Recognition of PqqD by a helical minibinder

A binder at this site had to cover exposed hydrocarbon while accommodating the carboxylates beside it, which are costly to strip of water. The target, coenzyme PQQ synthesis protein D (PqqD) from Motilibacter rhizosphaerae, presented strands bearing aliphatic, aromatic and acidic side chains next to a leucine-rich helical segment. The binder was a 67-residue miniprotein that faced this surface with its second and third helices.

Target sequence: MMAEGTAYAVEPGKVVHETLDGETILIALTTGVYYSLTGTGPAAWSALSQGVPVERCTAALAARYPGADPAQVASDVAALTGQLLAEELLSPGGAAADGEVVLGDAPEAYAAPLLQRYDDMEYLLLLDPVHEADDNGWPQALTGSTG

Starting binder: NSFFERLSEEERERLLRILQREIRRTFRKLRRLVREAESEEDERETREVFRELIFYFKLYREVKKNQ

Predicted starting complex, target first:
Amino acid sequence: MMAEGTAYAVEPGKVVHETLDGETILIALTTGVYYSLTGTGPAAWSALSQGVPVERCTAALAARYPGADPAQVASDVAALTGQLLAEELLSPGGAAADGEVVLGDAPEAYAAPLLQRYDDMEYLLLLDPVHEADDNGWPQALTGSTG
Amino acid sequence: NSFFERLSEEERERLLRILQREIRRTFRKLRRLVREAESEEDERETREVFRELIFYFKLYREVKKNQ
């Protein structure tokens, strides 16, 4: 009843993403947080990011991987969707996509989506405040006395 | 047996500092390009810079993992 046909959207100015060799890399431009998505994650991302509702994405994956436990596939897609929403990589209120679900490149054997979060880059950016000095120096307040 | 496994601690730290600088510079450029892109040329540059940032960050992680 609830969440039937729920679709999400990607805000282009906030998230940059690309899939290469079975891995989707996402970067949140507002924070600098970097994400790696593997397993069947890129296939799910391909559908979800285009507005395919969660239930249709799940059905497509289950059909693609008939040897996988359909309940596990459903749980995996729900978990990934929750992670993507929590990280604001997906946003509510997308227009539901019509037509066939296209999963893009998917691994031959089922592997659960794995979203890995790296805040190393965000941390590096926080140590270098917006008022950065010219190319020849770091902010003086962070390095001590003026020279 | 990769090249990065053979780096001295000093060489590793120097490489990490270089990569940190390149990551910051490239990320700031990417953010600017995304906000200002108006043409297909701008969008191609944005994708190239995104791939460059991915390269630097993956290299950074590889070097850091071998500390």

All structures and binding outcomes described here came from calculation, not experiment. Each candidate was made by editing the best design so far, and its edits were carried forward only where stated.

1. The first candidate combined F27S in helix 2 with R47F in helix 3. Binder Phe27 had lain among target Ile27, Leu29, Gly32, Met121 and Leu125, whereas Arg47 had only grazed target Glu18. Computed binding went down sharply. In a shifted pose, Ser27 retained only target Leu125, hydrogen-bonding to its backbone, and Phe47 rested against target Glu18. Lost nonpolar burial was a likely cause, although the edits were not separated.

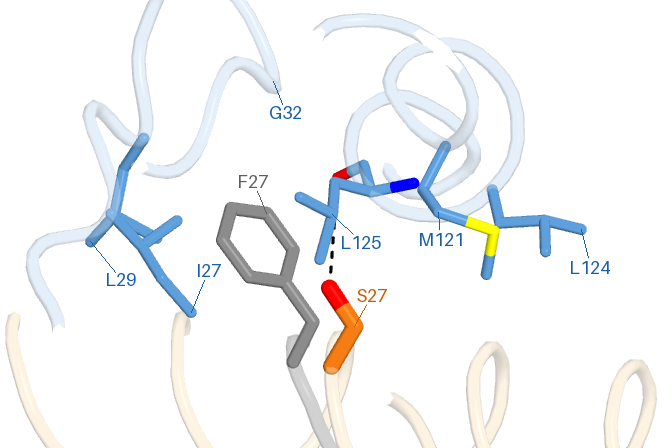
F27S is shown with the old side chain in gray, the new one in orange, and target residues including Ile27, Leu29, Met121 and Leu125 in blue. These views use one predicted model apiece and draw its polar contacts as dashes; the text counts only contacts that most of the models share.

2. R47Q removed the charge from the arginine that brushed target Glu18. The candidate was a poorer predicted binder. Gln47 made similarly marginal contact, while binder Phe57 lost target Tyr118 and binder Lys64 lost its salt bridge to target Asp120. The local contacts did not explain the decline.

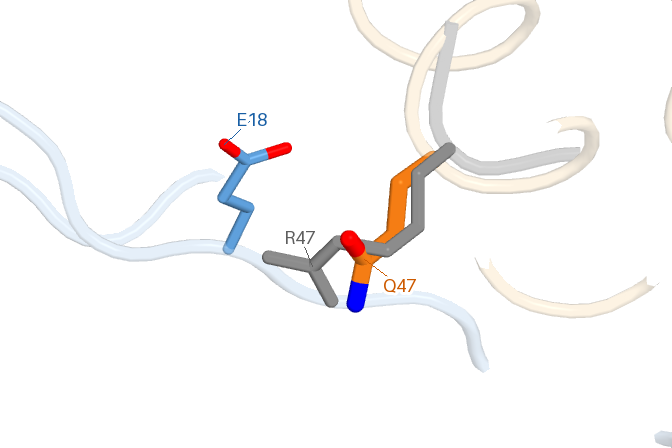
R47Q is shown beside target Glu18.

3. F50A and F57L removed aromatic rings from helix 3. Phe50 had covered target Val16, His17, Glu18, Ile25 and Ile27, and Phe57 had met target Tyr34, Tyr118, Asp120 and Met121. The pair was predicted to be neutral. Ala50 scarcely reached target Val16, and Leu57 settled against target Ile27 and Tyr34. The binder shifted, and new contacts from its Ile54 and Lys58 may have compensated.

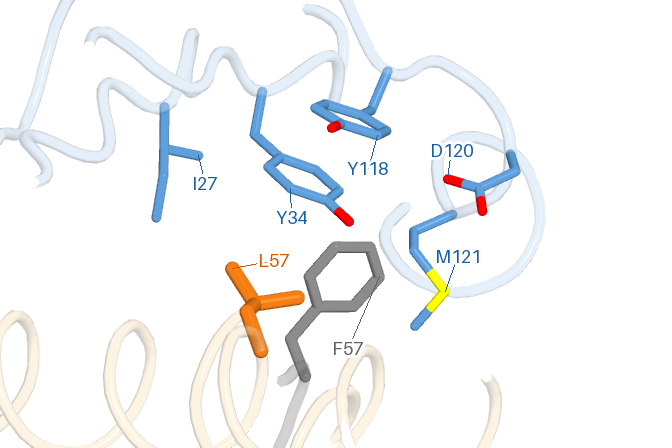
F57L is shown with target Ile27, Tyr34, Tyr118, Asp120 and Met121.

4. F50N put a small amide in place of the ring spanning the target's strands around Val16 and Ile25. Computed binding was essentially unchanged. In an adjusted pose, Asn50 touched target Val16 and hydrogen-bonded to the backbone of target His17. Despite its broad contact, the ring appeared replaceable.

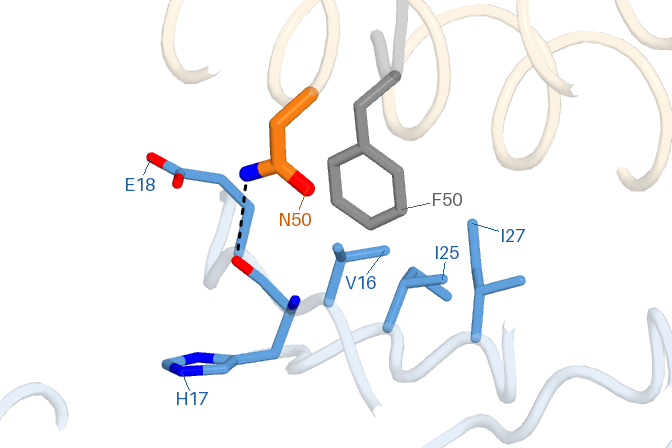
F50N is shown with target Val16, His17, Glu18, Ile25 and Ile27.

5. L53R introduced a charge on helix 3, where leucine had lain against target Ile27 and Met121. The calculation strongly disfavored it. The pose moved, and Arg53 kept target Ile27 and bonded to the backbone of target Gly32, but lost Met121. That hydrogen bond probably could not repay the cost of desolvating a charge in nonpolar surroundings.

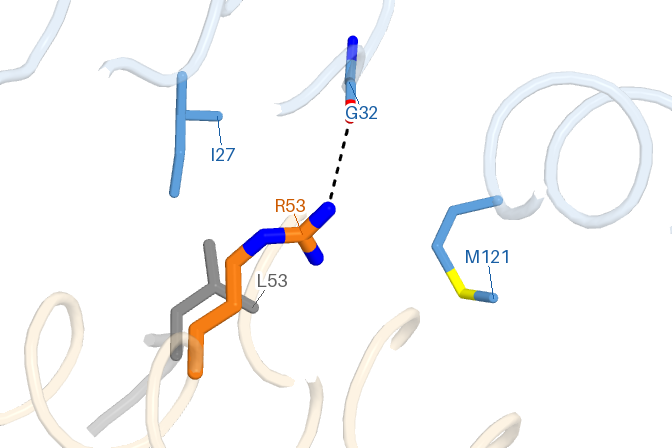
L53R is shown with target Ile27, Gly32 and Met121.

6. F27I and F57D replaced rings that had both touched target Met121, the former also reaching target Leu29 and Leu125, the latter target Tyr34 and Asp120. The combination was predicted to be highly deleterious. No reliable bound arrangement emerged, so new contacts could not be assigned. Reduced hydrophobic coverage and repulsion from target Asp120 were both plausible causes.

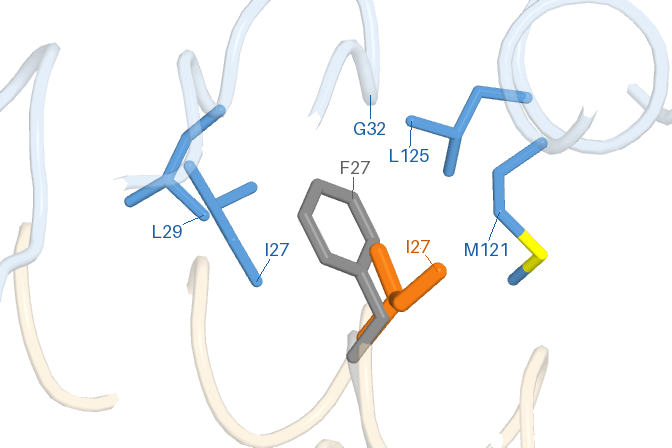
F27I is shown with target Ile27, Leu29, Gly32, Met121 and Leu125.

7. F50N was next paired with F57L, altering the rings that lay over target Val16 and Tyr34, respectively. Predicted binding stayed about level. Asn50 again bonded to the backbone of target His17, Leu57 met target Ile27 and Tyr34, and binder Arg61 gained a salt bridge to target Glu23 as the pose shifted. An aliphatic residue apparently sufficed at position 57 in this setting.

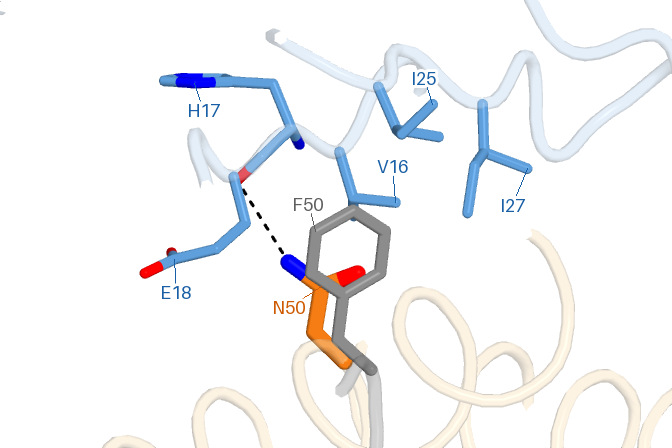
F50N is shown near target Val16, His17, Glu18, Ile25 and Ile27.

8. R24N and R61S shortened an arginine on each contacting helix. Arg24 had bonded to the backbone of target Leu124 and leaned on Leu125 and Asp128, while Arg61 had hydrogen-bonded to target Tyr118. Computed binding went down. Asn24 preserved the backbone bond, but Ser61 had no stable partner, and the shifted binder lost the salt bridge from its Lys64. Removing positive charge near an acidic surface may have contributed.

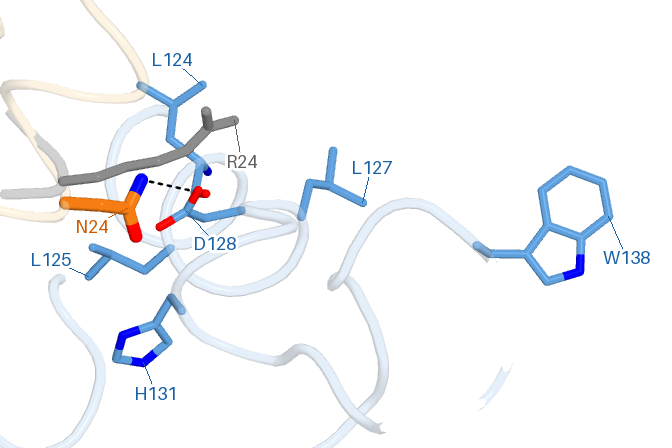
R24N is shown with target residues including Leu124, Leu125 and Asp128.

9. F27L alone exchanged the ring lying between target Leu29, Met121 and their neighbors for a smaller hydrophobic group. The result was a poorer predicted binder. Leu27 reached only target Leu125, and the binder moved. Hydrophobicity alone seemed insufficient without the reach of phenylalanine.

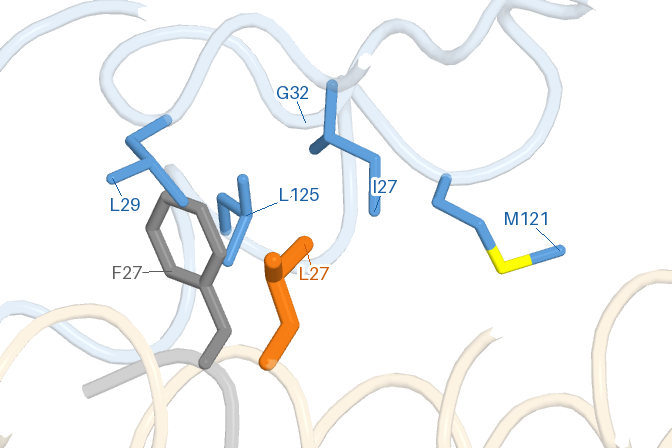
F27L is shown among target Ile27, Leu29, Gly32, Met121 and Leu125.

10. I54A trimmed a helix 3 side chain that had rested on target Ile25. Computed binding went up, and the edit was carried forward. Ala54 only skimmed target Tyr34. Elsewhere, binder Arg24 traded its backbone hydrogen bond for a salt bridge to target Asp128, and binder Arg31 reached target Leu29. Less bulk may have let the helices seat more comfortably.

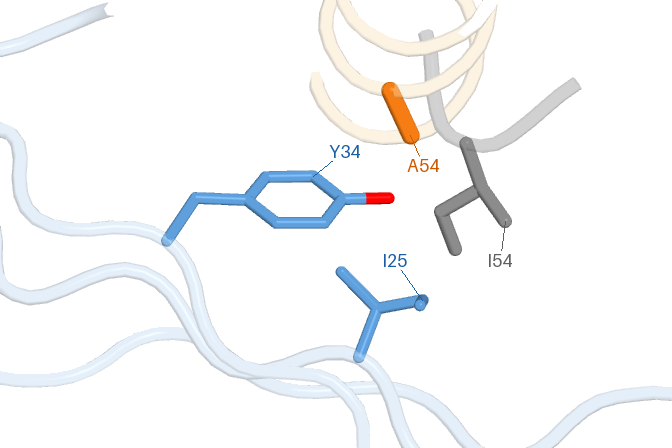
I54A is shown with target Ile25 and Tyr34.

11. V34F and F57Y were made on the Ala54 design. Val34, in helix 2, had touched target Gly13 and Leu29, and Phe57 still met target Tyr34, Tyr118, Asp120 and Met121. This candidate was disfavored by the calculation. Phe34 added target Val16 and Tyr57 hydrogen-bonded to target Asp120, but the pose changed and binder Arg24 lost its salt bridge. The extra bulk perhaps disturbed the overall fit.

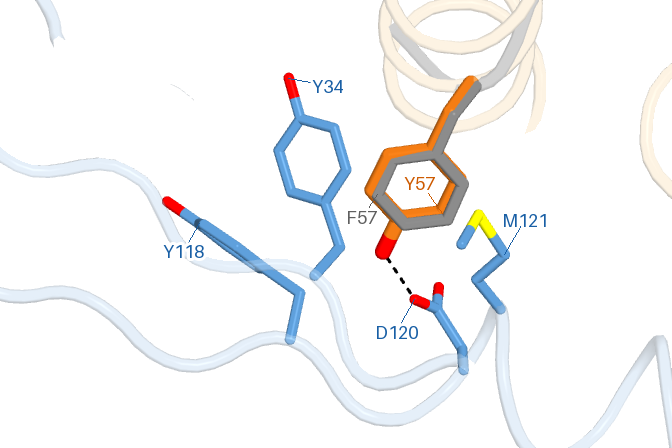
F57Y is shown with target Tyr34, Tyr118, Asp120 and Met121.

12. F50A was combined with Y60H, both in helix 3. Phe50 had lain over the target's strands, and Tyr60 against target Leu124. The pair was predicted to be beneficial and joined I54A in the best design so far. Ala50 contacted target Val16, and His60 met target Met121. In the new pose, binder Gln20 also reached Met121, binder Ile23 reached target Leu125, and binder Arg51 bonded to the backbone of target Thr19. This reseating may explain the gain, which could not be assigned to either edit alone.

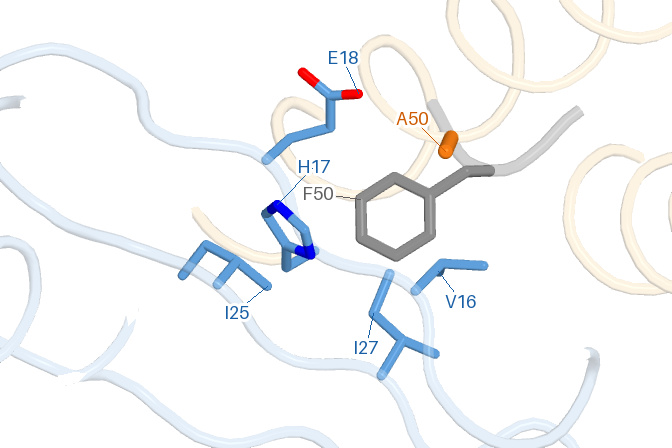
F50A is shown with target Val16, His17, Glu18, Ile25 and Ile27.

13. R24K conserved the charge of a side chain that now rested on target Leu125. The calculation was indifferent to it. Lys24 added contact with target Leu124 and a salt bridge to target Asp128, whose value may have been offset by competition from water.

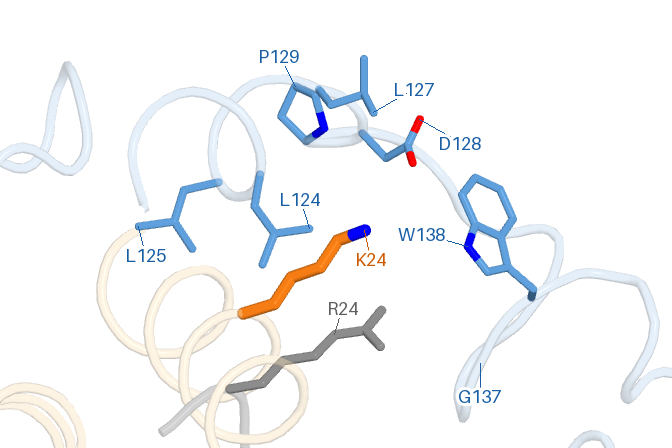
R24K is shown with target residues including Leu124, Leu125 and Asp128.

14. L30Y and L53H placed polar rings where leucines had touched target Leu29 and Ile27, respectively. Together they were predicted to be deleterious. Tyr30 moved to target Val16, His53 hydrogen-bonded to target Tyr34, and binder helix 2 lost contacts with target Met121 and Leu125. Polarity at position 53 may again have been costly, though L30Y could also have been responsible.

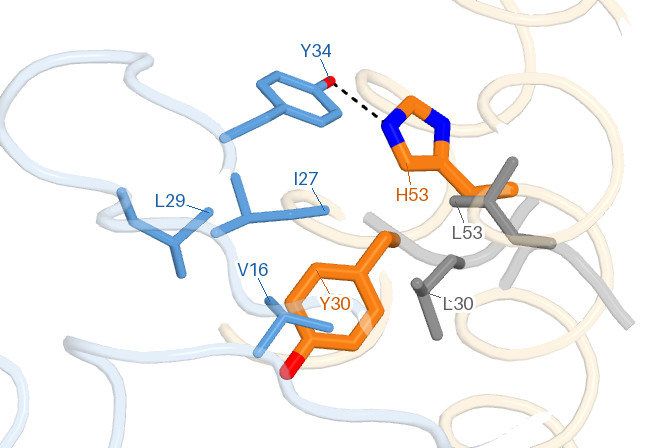
L30Y and L53H are shown with target Val16, Ile27, Leu29 and Tyr34.

15. R47Q recurred in the updated background, where the arginine still only grazed target Glu18. Computed binding hardly moved. Gln47 remained peripheral, suggesting that the earlier penalty depended on the surrounding interface.

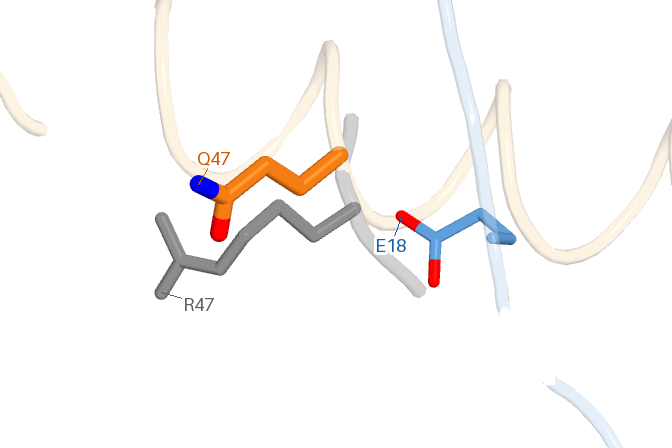
R47Q is shown with target Glu18.

16. F55S removed a helix 3 ring in glancing contact with target Leu20. The edit was predicted to be neutral. Ser55 made equally little contact, as expected for a position at the margin of the interface.

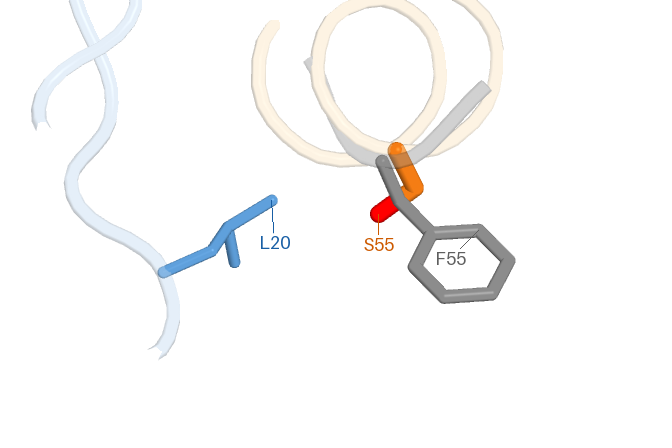
F55S is shown beside target Leu20.

The best design overall was candidate 12, carrying F50A, I54A and Y60H. It was a far better predicted binder than the starting design, and its interface was modelled with confidence.

Final binder: NSFFERLSEEERERLLRILQREIRRTFRKLRRLVREAESEEDERETREVARELAFYFKLHREVKKNQ

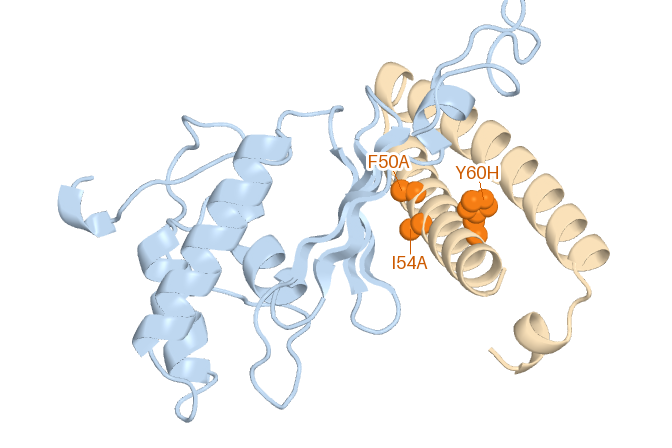
The final complex is shown with the target in pale blue, the binder in pale orange, and the side chains that differ from the start as orange spheres.

For this target, the predictions favored a nonpolar center, with binder Phe27 spanning target Leu29, Gly32 and Leu125, and binder Leu53 against target Ile27. Binder Ile23, Leu30, Val34 and Phe57 extended that surface, and leucine was tolerated at 57 alongside edits at 50. Facing the target's strands, the calculation preferred alanine at binder position 54, then alanine at 50 together with histidine at 60. Around the rim of the final model, binder Arg51 paired with target Glu18, binder Lys58 and Arg61 with target Glu23, and binder Lys64 with target Asp120.

The predictions argued against shrinking binder Phe27 or placing arginine at 53. They also disfavored paired edits that included aspartate at 57, put polar rings at 30 and 53, enlarged 34 and 57, or removed the charges at 24 and 61. Overall fit appeared to matter more to computed binding than an added hydrogen bond or salt bridge.